The target is a DUF1971 domain-containing protein from Erythrobacteraceae, possibly just one domain of it: MSEARLKTYRQIGPFDETSLPAGLLAEHRLKPGTWGRLEMIAGAVMLVWDDEAGGRERLSAGDIARIPPQRPHHLEPEGPFTLSIAFQRPA

The starting binder is a nanobody: QVQLQESGGGLVQAGGSLRLSCKASGIIFSDYDMTWYRQAPGKERELVALITSGGAIYTVDSVKGRFTISRDNVQNTVYLEMNNLKPEDTAVYYCNAQDIEELENYWGQGTQVTVSS

Folding the sequences together gives this model.
């Protein structure tokens, strides 16, 4: 199924190091049927995948990451940052 | 209505222990990320420890190894076990419940922890 047909239904942020929802700092996952779109506005964070496949992605200003439903992950900030989050579902 | 009620604060000598509790009502507790924050006089509120709805834990470096967060989804309560307390741990401790996908964010009234040298 093509992921290009996602529609944003909620936008939250922007967040900095003092306002970021704390639950993003430890392993969590999006509910079934919900995709996340993480947009870095300033600074950097590490996106860490907590499943067996693993992986770490450094995101800096201008970067966008897509987070699929139910895939465990967390963020590791690397100093001051600004980011925003959209929640999406198939159109 | 949603209520978060902290308890267990008090005065303790350095090296001592306290256990904080936060009992929640008016929410589906198991859906929420639960977080302890603290605020010392003249300082900004800071994150101490969190436990996600799925049970994952994050603890800030300054209290790692000394503080342990846990939750009881039957009793709708989150705990903060504080050991080897230091004067710099003196603060009002606040319980927070959040579900970011539903834009839910609730705060307790706080409980004072005072650690004497």
């Amino acid at each position: 199924m093509s992921e290009a047909r996602l529609k944003t239904y909620r936008q939250i942020g922007p967040f900095d190091e003092t306002s970021l929802p704390a639950g993003l700092l430890a392993e969590h996952r999006l509910k079934p049927g919900t995709w996340g779109r993480l947009e870095m506005i300033a600074g950097a964070v590490m996106l860490v995948w907590d499943d067996e496949a693993g992986g770490r992605e450094r995101l800096s200003a201008g970067d966008i990451a897509r987070i699929p439903p139910q895939r465990p992950h967390h963020l590791e900030p690397e100093g001051p940052f600004t980011l925003s989050i959209a929640f999406q579902r198939p159109a | 209505q949603v209520q978060l009620q902290e308890s267990g604060g008090g005065l303790v000598q350095a090296g001592g222990s306290l256990r904080l509790s936060c009992k929640a009502s008016g929410i589906i507790f198991s859906d929420y990320d639960m977080t302890w924050y603290r605020q010392a006089p003249g300082k900004e509120r800071e994150l101490v420890a969190l436990i996600t709805s799925g049970g994952a834990i994050y603890t800030v470096d300054s209290v790692k190894g000394r503080f342990t967060i846990s939750r009881d989804n039957v009793q709708n309560t989150v705990y903060l076990e504080m050991n080897n307390l230091k004067p710099e741990d003196t603060a009002v401790y606040y319980c927070n419940a959040q579900d970011i996908e539903e834009l839910e964010n609730y705060w307790g009234q706080g409980t004072q922890v005072t650690v004497s040298s």

Residues are numbered sequentially along each chain, not by an antibody scheme. Every structure and outcome here is a computed prediction, and nothing has been measured at the bench.

The site on the target includes a helical stretch from A22 to L25, flanked by loop residues P21, A26 and E27. It continues through loop residues R29, L30 and K31 and strand residues Y9, R10, I12 and F87. The nanobody's CDR1 and CDR2 loops face the helix, while CDR3 reaches the strands and K31. Each variant is built on the best design so far, and its edits are kept only if it scores above that design.

What happens with the aromatic edits A56W+I57F+L103Y? In CDR2, A56 rests against target A26 and E27, and I57 grazes A26. In CDR3, L103 lies against target R10. Predicted affinity falls sharply. No reliable arrangement of the complex emerges, so the cause is uncertain, though a tryptophan may not fit where an alanine sat.

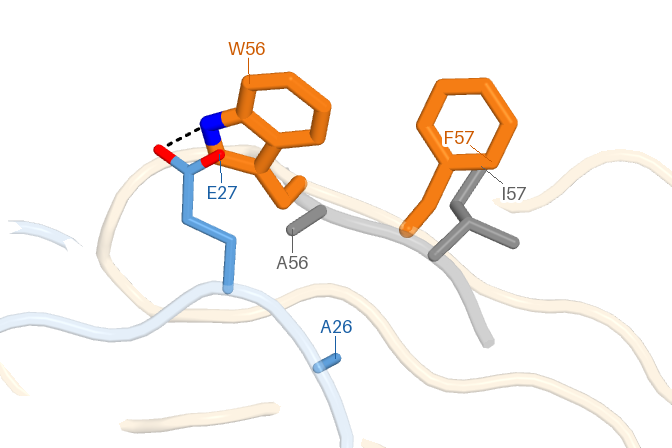
A56W and I57F beside target A26 and E27, with old side chains gray, new ones orange and target residues blue. In every panel, a dashed line is a polar contact in that particular model; the text goes by what most predictions agree on, which may be fewer bonds.

How does Y58V+E101V+E102Q fare? The binder's Y58 touches target L25. Its E101 hydrogen-bonds through its backbone to target R10, bonds to the backbone of K31, and contacts L30, K31 and F87. Its E102 forms a salt bridge with K31. The variant is predicted to be severely damaging. It cannot be placed with confidence, plausibly because it gives up polar groups that hold CDR3 against K31.

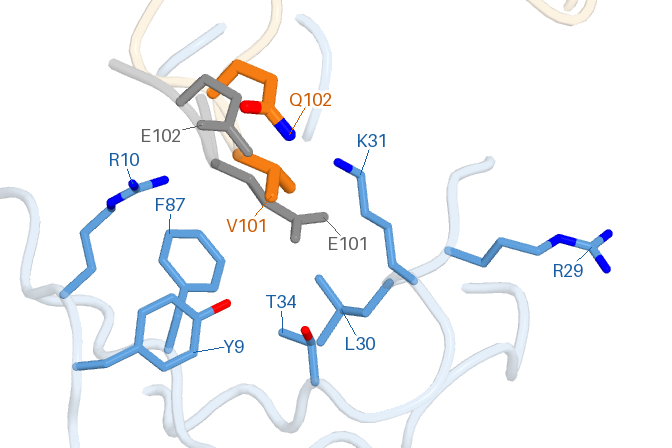
E101V and E102Q with target Y9, R10, R29, L30, K31, T34 and F87.

What about D31I+I57V? D31 in CDR1 has no lasting contact with the target, and I57 only brushes target A26. Predicted affinity rises greatly, and both edits carry forward. Neither position changes its contacts, but the binder's L50 now reaches target L25, and its I100 reaches I12. The effect may be indirect, since the edited residues' own contacts do not explain it.

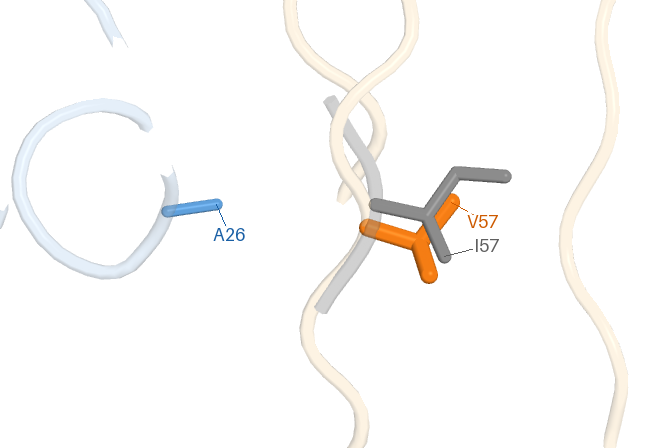
I57V next to target A26.

Where does S53K+I100M+L103N lead? S53 in CDR2 has no steady partner, I100 in CDR3 sits among target I12, P21 and F87, and L103 leans on R10. The combination is predicted to be helpful and becomes the best design so far. K53 skims target R29, M100 meets P21, L24 and F87, and N103 stays on R10. The binder's Q98 gains target P21, while its L50 loses L25. Flexible methionine may suit this hydrophobic patch, but no edit can be credited alone.

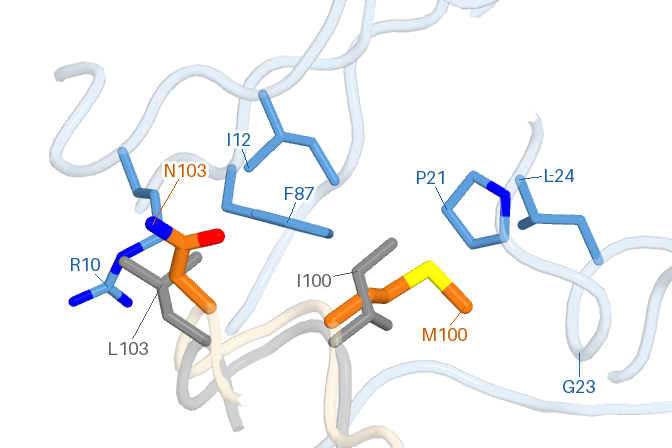
I100M and L103N with target R10, I12, P21, G23, L24 and F87.

What would you expect from Y58W+M100I+E101D? Y58 contacts target L25, M100 covers P21, L24 and F87, and E101 hydrogen-bonds with R10 and K31. This variant scores far below the best design so far and has no dependable pose. Isoleucine has already been accommodated at position 100, so suspicion falls more on the bulky tryptophan or the shorter aspartate.

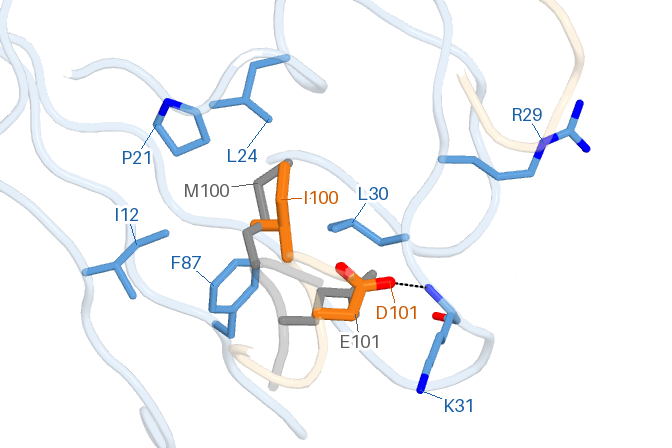
M100I and E101D with target I12, P21, L24, R29, L30, K31 and F87.

And if CDR2 gets smaller side chains, with L50V+Y58H? L50 lies over target A22 and G23, and Y58 against L25. Predicted affinity rises, and both edits are kept. V50 still touches A22, and H58 still touches L25. More compact residues may let the nanobody sit more comfortably on the helix, although their separate contributions are unknown.

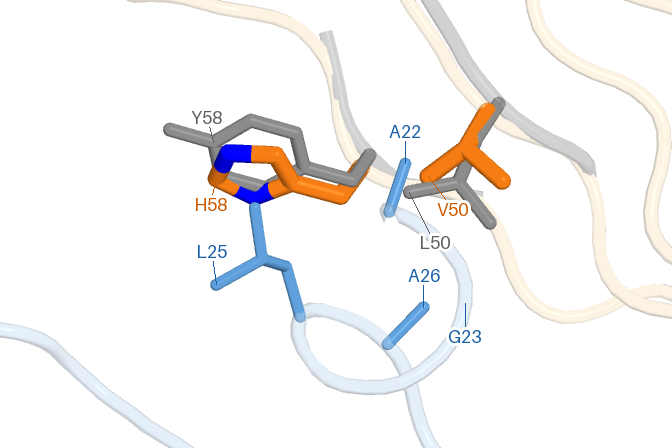
L50V and Y58H against target A22, G23, L25 and A26.

What does Q98F+N103M do in CDR3? Q98 rests on target P21, and N103 lightly touches R10 and I12. The pair is predicted to be harmful. F98 keeps P21 and M103 settles on I12, but the binder's D33 and T35 lose target G23 and A22, and its D99 loses a salt bridge to K31. The added bulk may shift the rest of the interface.

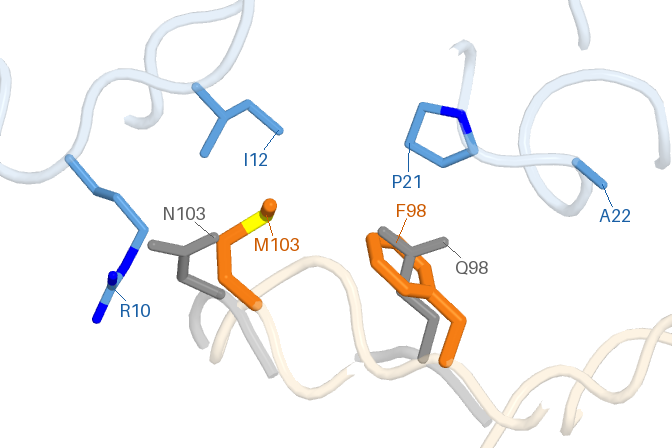
Q98F and N103M near target R10, I12, P21 and A22.

How about T52K+D99E? T52 in CDR2 sits on target G23 and A26, and D99 pairs with K31. Predicted affinity falls steeply. K52 adds a hydrogen bond to the G23 backbone and reaches target H28, yet E99 finds no stable partner, and the binder's D33 and A56 lose G23 and A26. Glutamate has the same charge as aspartate, so the salt bridge from position 99 probably depends on length as well.

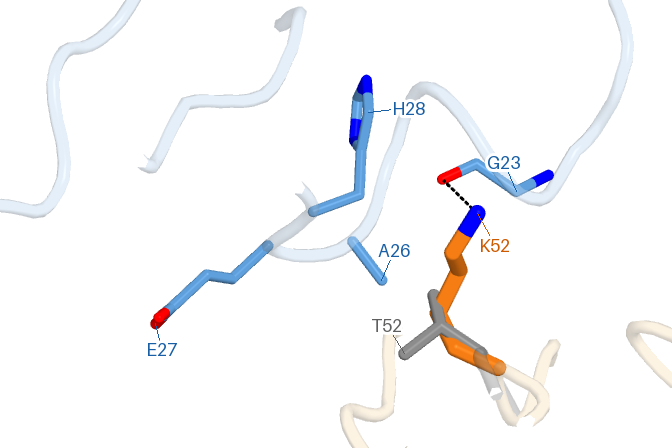
T52K with target G23, A26, E27 and H28.

What follows from T52I+D99Y+E102N? T52 contacts target G23 and A26, D99 bridges to K31, and E102 now bridges to R10 and K31. The variant is predicted to be very damaging. I52 trades A26 for H28, Y99 makes no lasting contact, and N102 merely grazes R10. Removing acids opposite a basic patch is a likely cost, compounded by lost contacts along the helix.

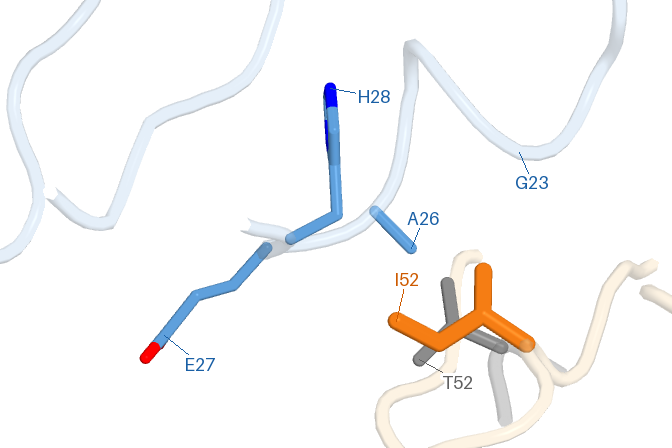
T52I alongside target G23, A26, E27 and H28.

Which way does V57I+E101G+N103Y go? V57 brushes target A26, N103 brushes R10 and I12, and E101 bonds to R10 and K31 while lying against L30 and F87. It scores far below the best design so far. I57 still only brushes A26, and Y103 spreads over target R10, I12 and F15, but G101 scarcely reaches Y9 and R10, and the binder's D99 loses its salt bridge. Glycine probably leaves a gap and loosens the loop.

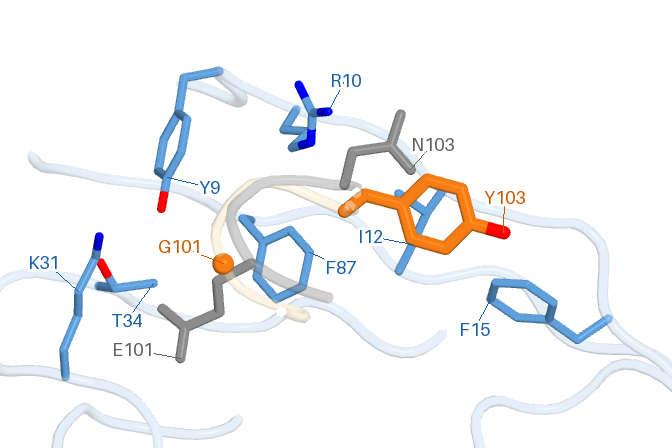
E101G and N103Y with target Y9, R10, I12, F15, K31, T34 and F87.

What is the effect of V50T+T52A+E101D? V50 touches target A22, T52 touches G23 and A26, and E101 engages R10, L30, K31 and F87. Predicted affinity falls a long way. T50 retains A22, while A52 makes only glancing contact. D101 keeps the backbone bond to R10 and forms a salt bridge with K31, but loses L30, F87 and the K31 backbone. The binder's D99 and E102 no longer pair with K31, suggesting that the shorter acid competes with its neighbours.

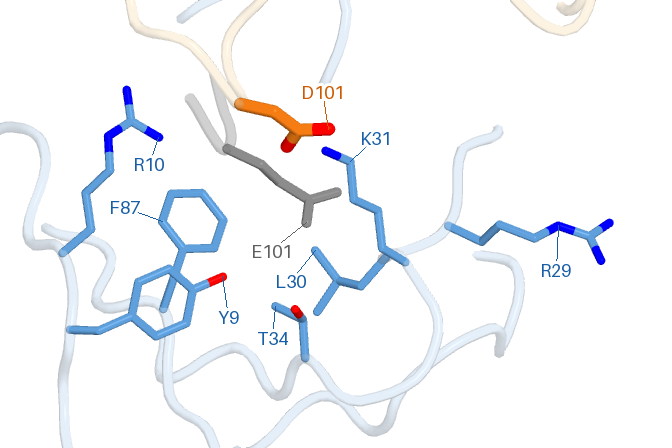
E101D among target Y9, R10, R29, L30, K31, T34 and F87.

How does T35E+D99E+N103L compare? T35 in CDR1 lies on target A22, D99 pairs with K31, and N103 skims R10 and I12. These edits are predicted to be harmful. E35 gains a hydrogen bond to the A22 backbone and L103 contacts I12 and F15, but E99 is again unengaged. The binder's E101 gains target Y9 and a K31 salt bridge while losing L30 and the K31 backbone. This rearrangement may cost more than the new contacts supply.

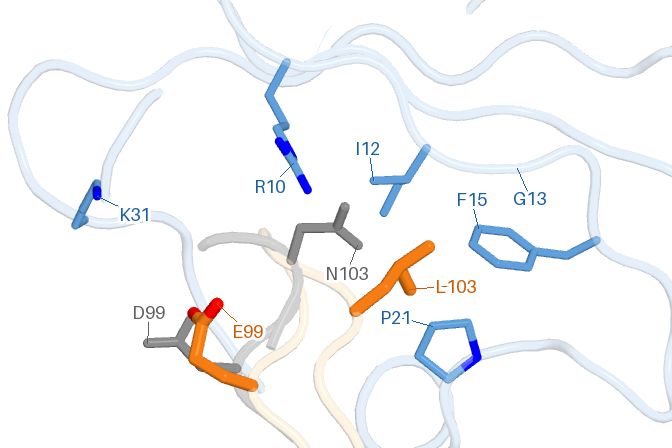
N103L and D99E with target R10, I12, G13, F15, P21 and K31.

What of T35E+V50I+D99L? T35 and V50 both rest on target A22, and D99 offers its charge to K31. The variant is predicted to be highly damaging. No trustworthy pose is found, so we can only infer that larger residues crowd A22 or that leucine's inability to form a salt bridge matters.

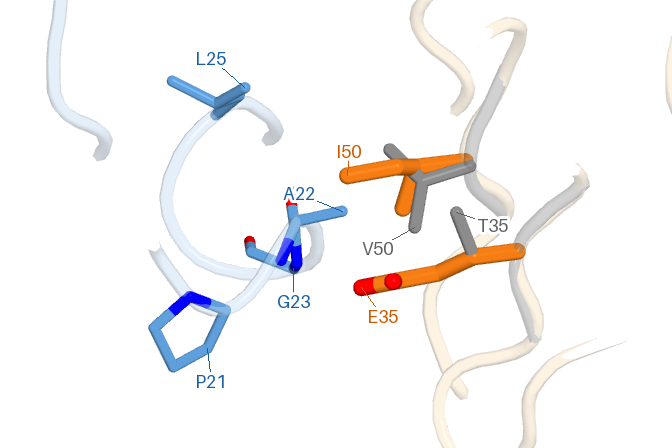
V50I and T35E, laid onto the earlier design's pose, with target P21, A22, G23 and L25.

Where would you place D33Y+H58R+D99N? D33 touches target G23, H58 touches L25, and D99 bridges to K31. It scores far below the best design so far. Y33 and R58 keep the same partners, but N99 has none, and the binder's T35 and A56 come away from A22 and A26. Asparagine is close to aspartate in size, which points toward the missing charge, though the other edits may contribute.

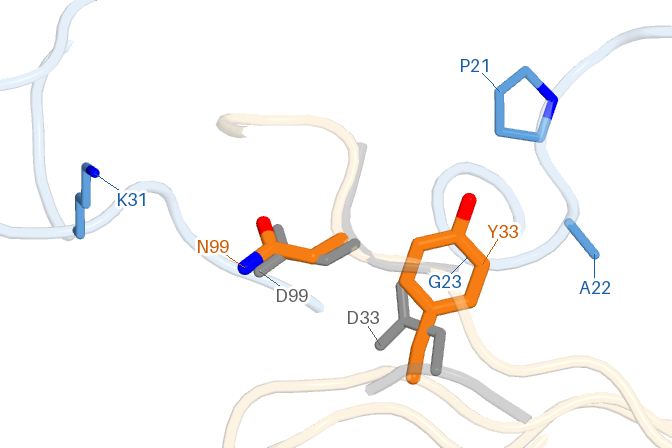
D33Y and D99N near target P21, A22, G23 and K31.

What comes of V57F+D99G? V57 is at the fringe of target A26, and D99 is paired with K31. Predicted affinity falls heavily, and the complex cannot be modelled with confidence. The lost acid and the bulky ring at position 57 are both plausible causes, and this variant cannot separate them.

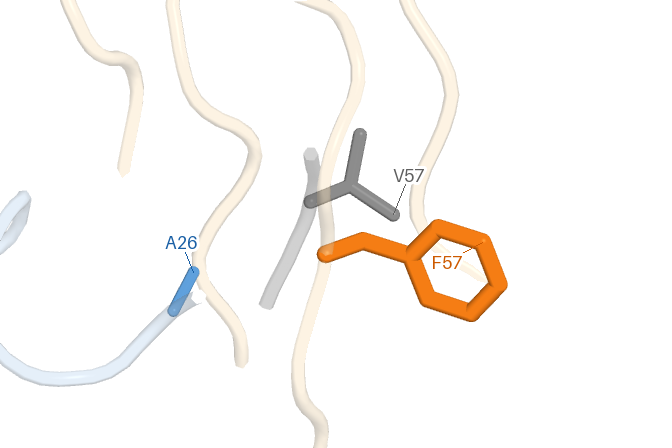
V57F next to target A26.

How does the interface respond to M100W+E101Q? M100 contacts target I12, P21, L24 and F87, while E101 bonds to R10 and K31 and lies against L30 and F87. The pair is predicted to be tolerated, with essentially no change, and is not carried forward. W100 extends to target H28 and L30 as well. Q101 preserves glutamate's contacts and adds a bond to the R29 backbone, though the binder's D33 loses G23. Length and hydrogen bonding may matter more than charge at position 101, unless the two edits offset each other.

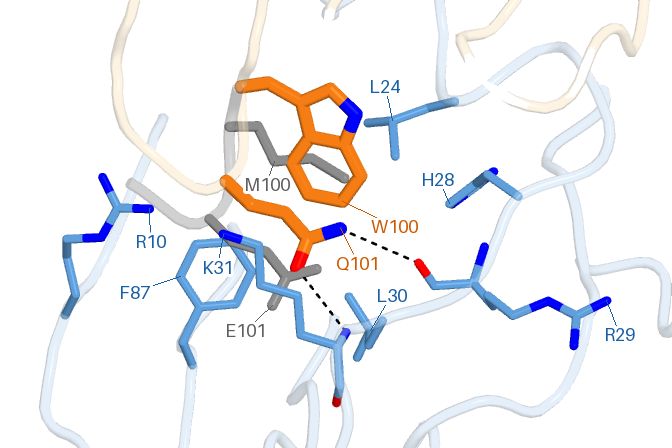
M100W and E101Q with target R10, L24, H28, R29, L30, K31 and F87.

What if two threonines change, in T35D+T52V? T35 sits on target A22, and T52 on G23 and A26. Predicted affinity falls. D35 hardly reaches A22, V52 keeps only G23, and the binder's D33 and A56 lose G23 and A26. Valine resembles threonine in shape, so the hydroxyl at position 52 may matter, or a charge may be unwelcome beside A22.

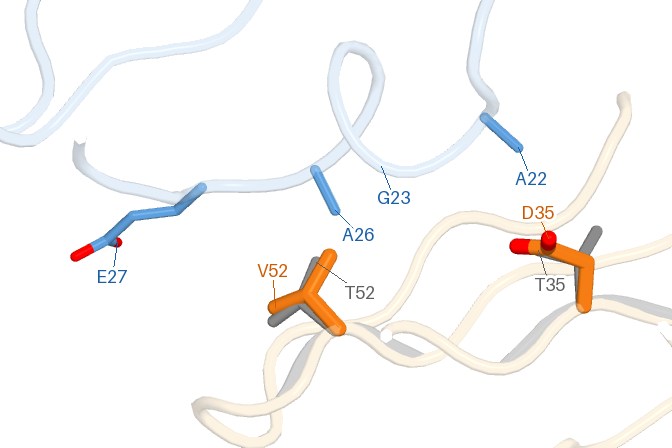
T35D and T52V with target A22, G23, A26 and E27.

And how does T35W+H58I+D99Q do? T35 meets target A22, H58 meets L25, and D99 bridges to K31. The combination is predicted to be very harmful. Without a reliable pose there are no new contacts to inspect, but crowding at the helix and loss of the acid are reasonable guesses.

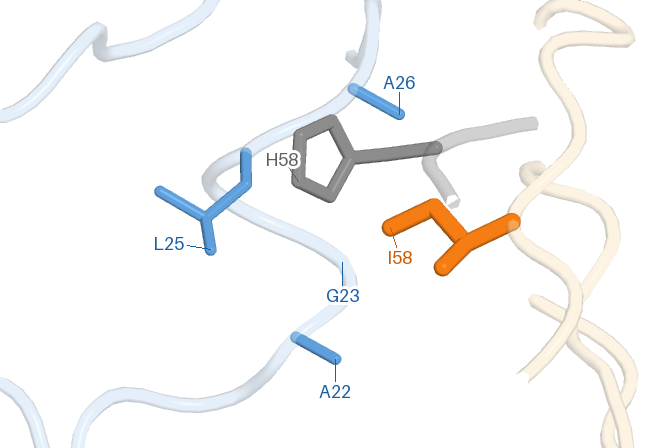
H58I beside target A22, G23, L25 and A26.

The best design overall carries D31I+L50V+S53K+I57V+Y58H+I100M+L103N. Its predicted affinity is far above that of the starting nanobody, and its interface is modelled with confidence: QVQLQESGGGLVQAGGSLRLSCKASGIIFSIYDMTWYRQAPGKERELVAVITKGGAVHTVDSVKGRFTISRDNVQNTVYLEMNNLKPEDTAVYYCNAQDMEENENYWGQGTQVTVSS

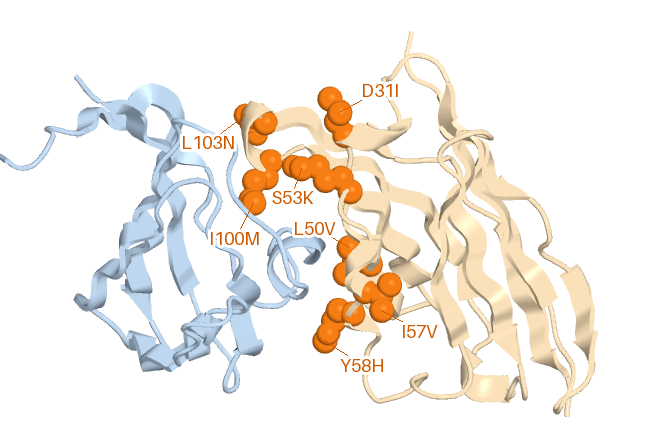
The whole final complex, with the target pale blue, the binder pale orange and side chains that differ from the start as orange spheres.

So what does this target want from a binder? In CDR3, the predictions favor acids facing its basic residues, with D99 opposite K31 and E102 opposite R10 and K31. Every variant that replaces D99 scores below its parent, even with glutamate, although each includes other edits. Position 101 appears to need the reach and hydrogen bonding of glutamate, or perhaps glutamine, to span target R10, L30, K31 and F87. Position 100 suits a hydrophobic side chain against I12, P21, L24 and F87, with methionine in the best design and tryptophan tolerated alongside E101Q.

Around the target's helix, the predictions favor modest side chains: the binder's T35 and V50 on A22, D33 and T52 on G23, A56 on A26 and E27, and H58 on L25. They also favor I31 together with V57, though neither makes much contact.

The predictions argue against shortening residue 101, replacing T35 or T52, and placing large aromatics at 56 or 57 or hydrophobic residues in place of N103, with the caution that all of these were tested in combination. They favor keeping the existing contacts at the helix and at K31 intact over adding a new contact that disturbs them.